The target, a GyrI-like domain-containing protein from Paenibacillus: MNKNLEIKQVDVPEMIIVGFQDKLGPNGAKHLWDQLYDRMGEIRNITNTKVGYGVIDNGLYIAGVQVQLINDIPEGMFSIIIPERPYNVFIHKGPIFTLMNTWNQISDNCQLSGLSFERYDERFNPMAEDSILELYISAT

The starting design, a 67-residue minibinder: MEITIEELRAMFRELFEYLDLPEDEFDEAFEELVERFGGDEEKIFRAMVEFFRERYDERGGRFFPRR

Predicted starting complex, target first:
């Protein structure tokens, strides 16, 4: 259980995410988000164009959007399934460069297994100290 | 405030990488911040926020989502 954040468990339905992927590592994911921003118009059947997902699984990071069904994935893009299951939701508040510190705190206090993801909605601002970002950790 | 110098170093590394700055300049840049403020964690953090603010606008990028 995370000592610094109030935990809320949420049942998340299966979601199909389409976007750009790279190895999870110290270089961050800004280049993936930039690519997504530039090419999002090529993605068909987006369920909500104002919400982005950063999916962490098997050493990969995917920056993408939710689609209704997989259809003609554009060249250079990938898809991943966020499985239907309960997740523990943690709130990150602050500028984006503090995000890894929050992930490290979660990792130190919880056993991370399976898929995790970041959910970016209209409350997110990379520059702002009052920016809100939701972090979903698979509940087991 | 209970942010340690080690945590600030990790945050500054994230900031350095986010701005795509040369990796071999990191140690000197961080050491200058610590020395400038005498190891005062709150002042160092505030300087990192300003460092980011000064450089983020020049890159013109926005993280998703857009409003």

Binder helices 1 and 3 meet a helical target patch around I96 and F97 and a loop bearing P126 and M127. The binder's tail reaches target W33, M40 and Y120. All structures and binding differences here are computed, not measured. Each variant is built on, and compared with, the best design so far, the incumbent.

M48→Q changes a helix 3 residue that lies against target F97. Applied to the starting design, it yields a binder predicted to be about equivalent, and is not kept. Q48 still meets F97, and binder R53 gains a salt bridge to target E129, so methionine seems dispensable here.

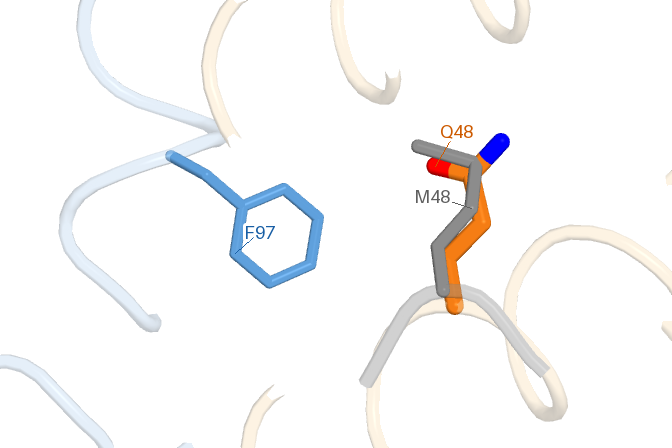
M48→Q beside target F97, with the old side chain gray, the new one orange and target residues blue. Throughout, dashed lines are the polar contacts of just the one model drawn; the text follows the consensus of the predictions, so the two can differ.

R67→M replaces the binder's last residue, which has no stable target contact. Adding it should make binding weaker. The variant cannot be placed reliably on the target, and the contacts do not explain why.

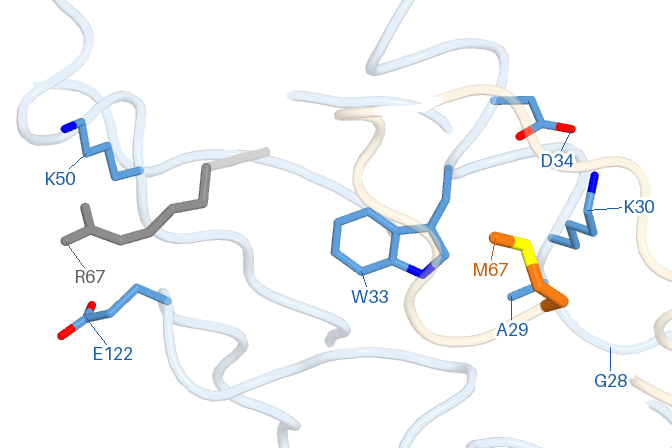
R67→M laid onto the earlier pose, near target K30, W33, D34 and E122.

V49→K alters a helix 3 residue that grazes target F97 and E129. It gives a lower predicted affinity. No clear binding mode emerges; perhaps a long, charged side chain fits poorly beside F97.

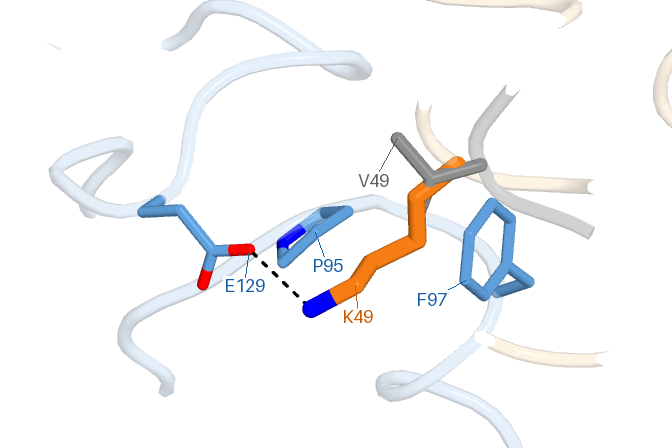
V49→K with target P95, F97 and E129.

M11→F changes a helix 1 residue resting on target F97, T98 and N101. It yields a looser binder in the prediction. Its placement is uncertain, possibly because a rigid ring cannot fit where flexible methionine does.

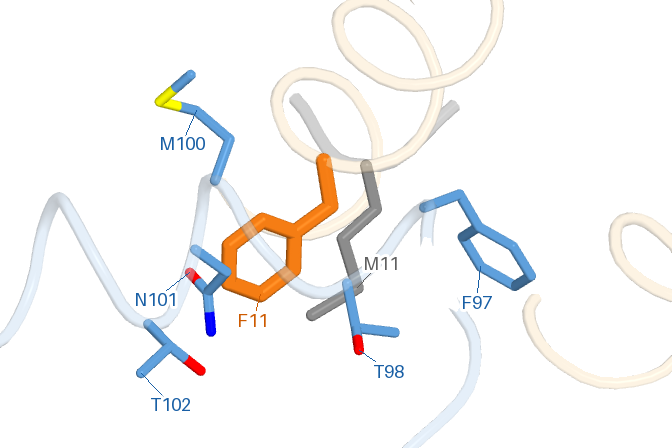
M11→F laid onto the earlier pose, near target F97, T98 and N101.

M11→N replaces the same methionine against target F97, T98 and N101. It should make binding tighter, and this variant becomes the incumbent. N11 keeps the F97 and T98 contacts and hydrogen-bonds to N101, while binder F45 gains target P95. A compact amide probably suits this partly polar spot better than either hydrophobic residue.

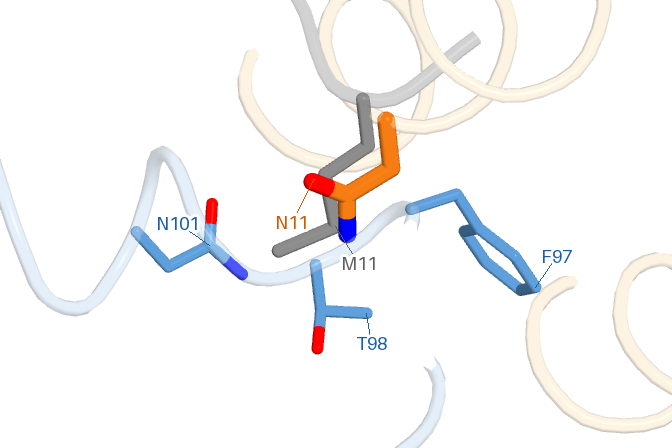
M11→N with target F97, T98 and N101.

E41→V alters a helix 3 residue with no lasting target contact. Predicted affinity is severely compromised. No dependable complex is modelled, and the cause may lie within the binder, since valine favors helices less than glutamate does.

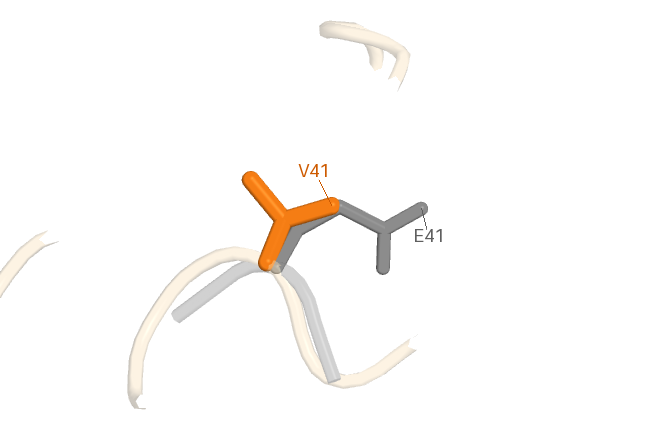
E41→V laid onto the earlier pose, with no target residue close enough to draw.

L15→W, F45→W and F52→W come together. All three old residues touch target F97; F45 also meets P95 and T98, and F52 meets I96 and M127. The set yields a far looser predicted binder. It finds no convincing placement, and three bulky indoles may overcrowd the interface, though none can be blamed individually.

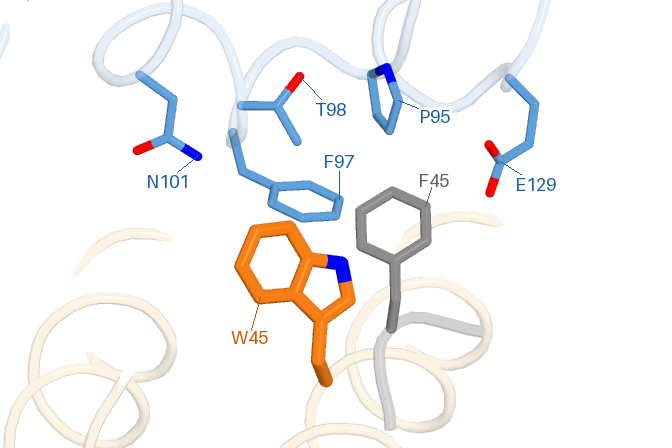
F45→W with target P95, F97, T98, N101 and E129.

A10→Q lengthens a helix 1 residue that makes no consistent target contact. Adding it should make binding much weaker. The docking becomes uncertain, for reasons the contacts do not reveal.

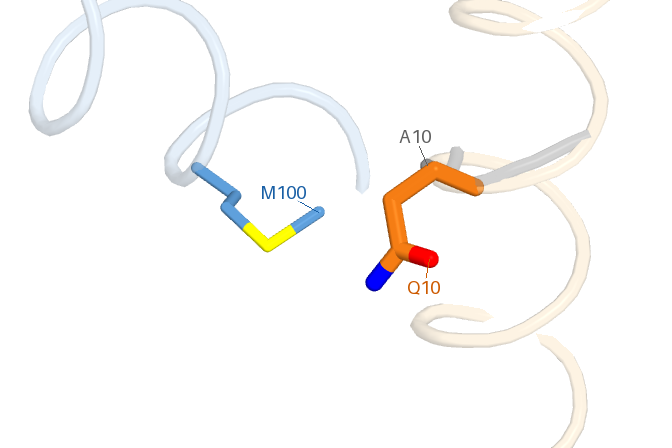
A10→Q laid onto the earlier pose, near target M100.

R46→K changes a helix 3 residue salt-bridged to target E129. Predicted affinity is roughly conserved, and the incumbent stays. K46 retains the bridge, and binder Y18 picks up target K30. Either positive side chain apparently serves.

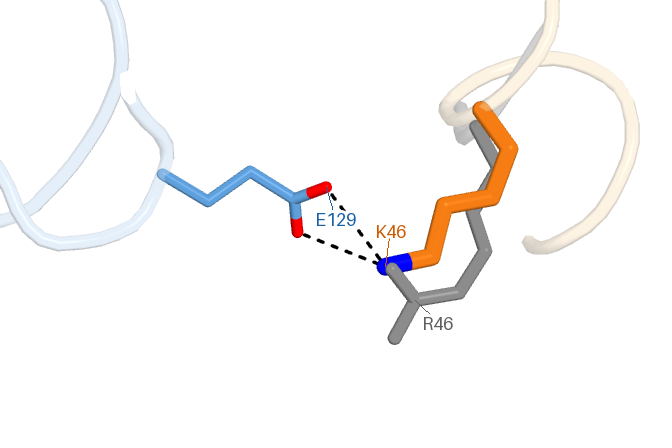
R46→K with target E129.

R46→K, V49→A and F64→L are combined. R46 pairs with target E129, V49 brushes target P95, F97, M127 and E129, and F64 in the tail sits among target W33, M40, V51, G52 and V65. The combination yields a looser computed binder, with no reliable placement. Since R46→K alone is neutral, lost hydrophobic bulk at 49 or 64 is the likelier cause.

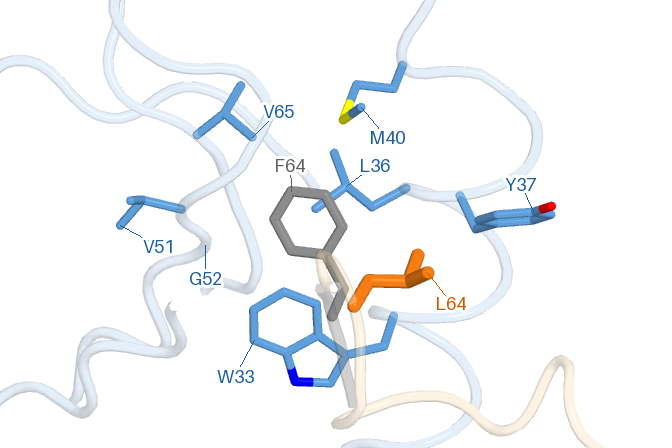
F64→L with target W33, L36, Y37, M40 and V65.

M1→Q, L15→G and F63→S span the binder. Its M1 touches the target's own M1, L15 in helix 1 rests on target F97, and F63 in the tail skims target T49, K50 and Y120. Together they should make binding much tighter, and all three pass into the new incumbent. The binder shifts position: Q1 grazes target K3, G15 grazes F97, and S63 settles against target P126. Binder Y18 gains target K30 and M127, binder L19 gains M127, and binder F52 loses target I96. Removing bulk may let the binder reseat, but no single change can be credited.

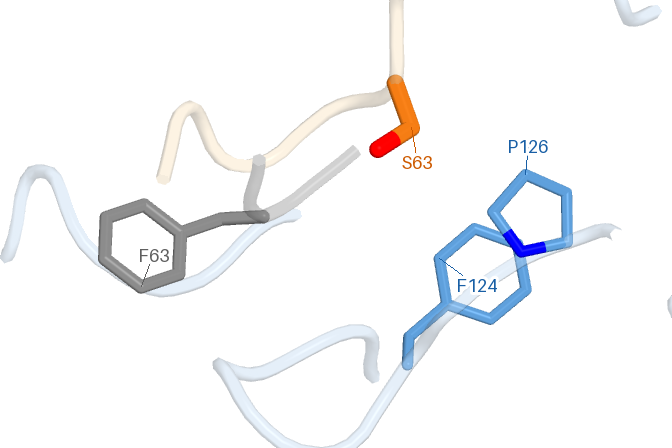
F63→S with target F124 and P126, the old binder laid onto the new pose.

Y18→L, V49→I and S63→F come as a set. Y18 in helix 1 touches target K30, I96 and M127, V49 touches target E129, and S63 touches target P126. The set gives a reduced predicted affinity. L18 meets target I96 and F97, I49 adds P95 and F97, and F63 adds K30. Binder P65 loses target K50, and binder R66 loses its hydrogen bond to the target Y37 backbone. Losing the tyrosine's reach or disturbing the tail could be responsible.

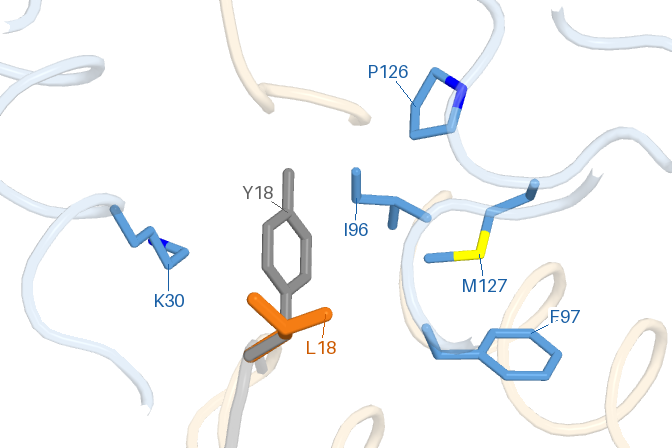
Y18→L with target K30, I96, F97, P126 and M127.

I3→K, Y18→L and L19→I are applied together. Loop residue I3 lightly touches target M1, Y18 meets target K30, I96 and M127, and L19 also meets M127. The result is predicted to be a far looser binder, with no well-defined position. Both variants containing Y18→L fare poorly, which suggests the tyrosine matters, though neither isolates it.

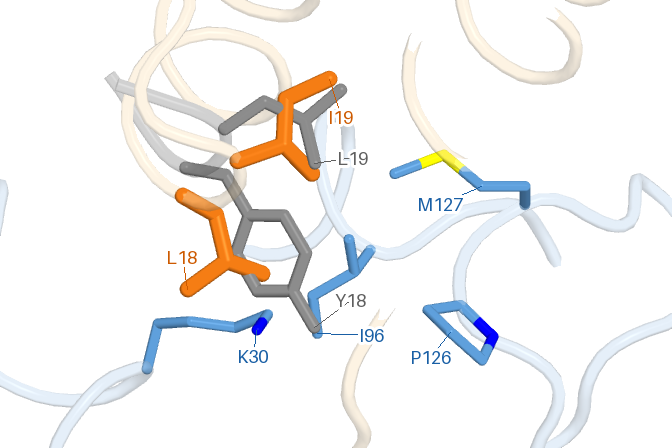
Y18→L and L19→I laid onto the earlier pose, near target K30, I96, P126 and M127.

F64→L alone replaces a ring now nestled among target W33, L36, Y37, M40, G52 and V65. It should make binding weaker. L64 trades W33 and G52 for target K50 and V51. The tail rearranges: binder S63, P65 and R66 lose their links to target P126, Y120 and Y37 respectively, while binder R67 gains target W33, I96 and a hydrogen bond to Y120. Phenylalanine probably fills this pocket better and holds its neighbors in place.

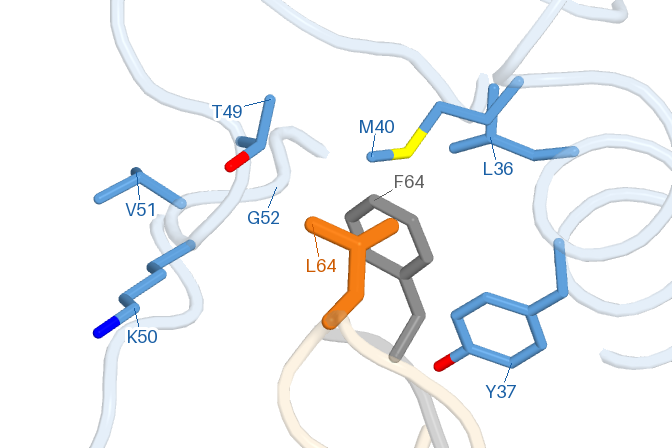
F64→L with target L36, Y37, M40, K50 and V51.

E7→G, E14→W and E17→R remove acidic side chains from helix 1. E7 hydrogen-bonds to target N101, E14 lies against target F97 and M100, and E17 grazes target P26. Computed affinity is about conserved, and the changes are not kept. G7 loses the hydrogen bond, while W14 adds target N27, G28, I96 and a hydrogen bond to the P26 backbone. R17 meets N27, and binder L19 gains target K30. The gains and losses may cancel.

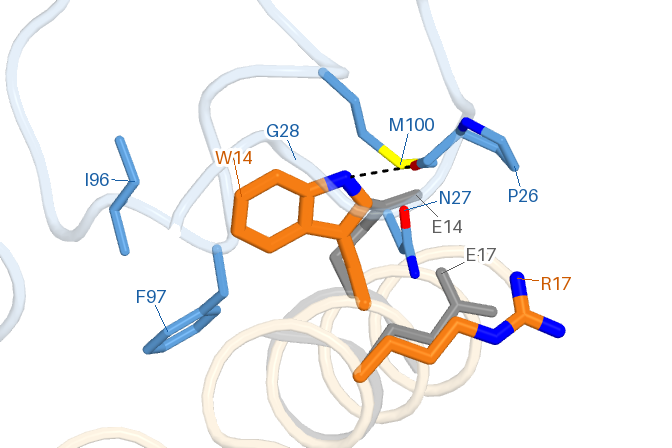
E14→W and E17→R with target P26, N27, G28, I96, F97 and M100.

Y56→F removes the hydroxyl from a helix 3 ring lying against target P126 and M127. It yields a binder predicted to be tighter, which becomes the incumbent. F56 has the same partners, so the contacts alone do not explain the gain; a less polar ring may suit these nonpolar residues.

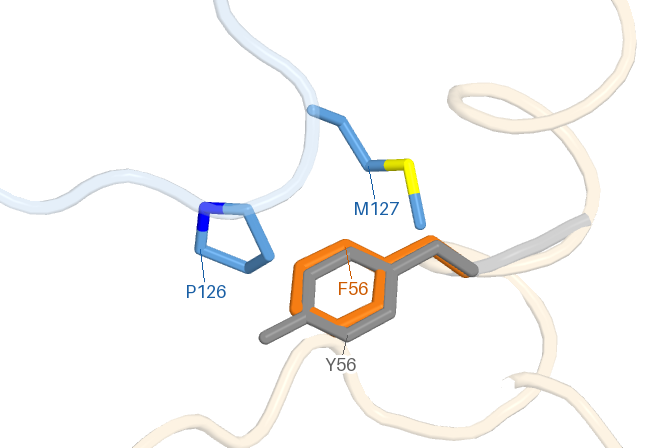
Y56→F with target P126 and M127.

The best design overall carries M1→Q, M11→N, L15→G, Y56→F and F63→S. Its interface is modelled with confidence, and it is predicted to bind far better than the start. Its sequence: QEITIEELRANFREGFEYLDLPEDEFDEAFEELVERFGGDEEKIFRAMVEFFRERFDERGGRSFPRR

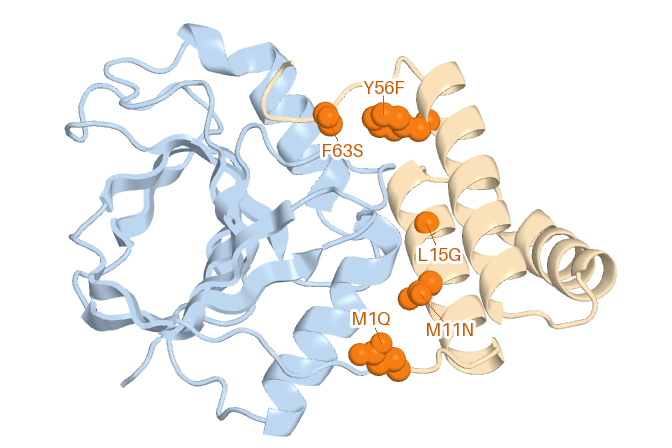
The final complex, with the target pale blue, the binder pale orange and side chains that differ from the start as orange spheres.

The predictions favor a largely hydrophobic face over target F97, P126 and M127, supplied by binder Y18, L19, F45, V49, F52 and F56, with phenylalanine preferred to tyrosine at 56. Polar pairs border it: a compact amide at binder 11 for target N101, and arginine or lysine at binder 46 for target E129. In the tail, they favor phenylalanine over leucine at 64, in the pocket around target W33 and M40. Small residues at binder 15 and 63 are favored as part of a set with Q1, and position 48 tolerates glutamine.

The predictions disfavor phenylalanine at binder 11, lysine at 49, tryptophans at 15, 45 and 52 together, and the combinations that replace Y18 with leucine. They also warn against assuming that residues without target contacts are free to vary, since A10→Q, E41→V and R67→M each weaken predicted binding.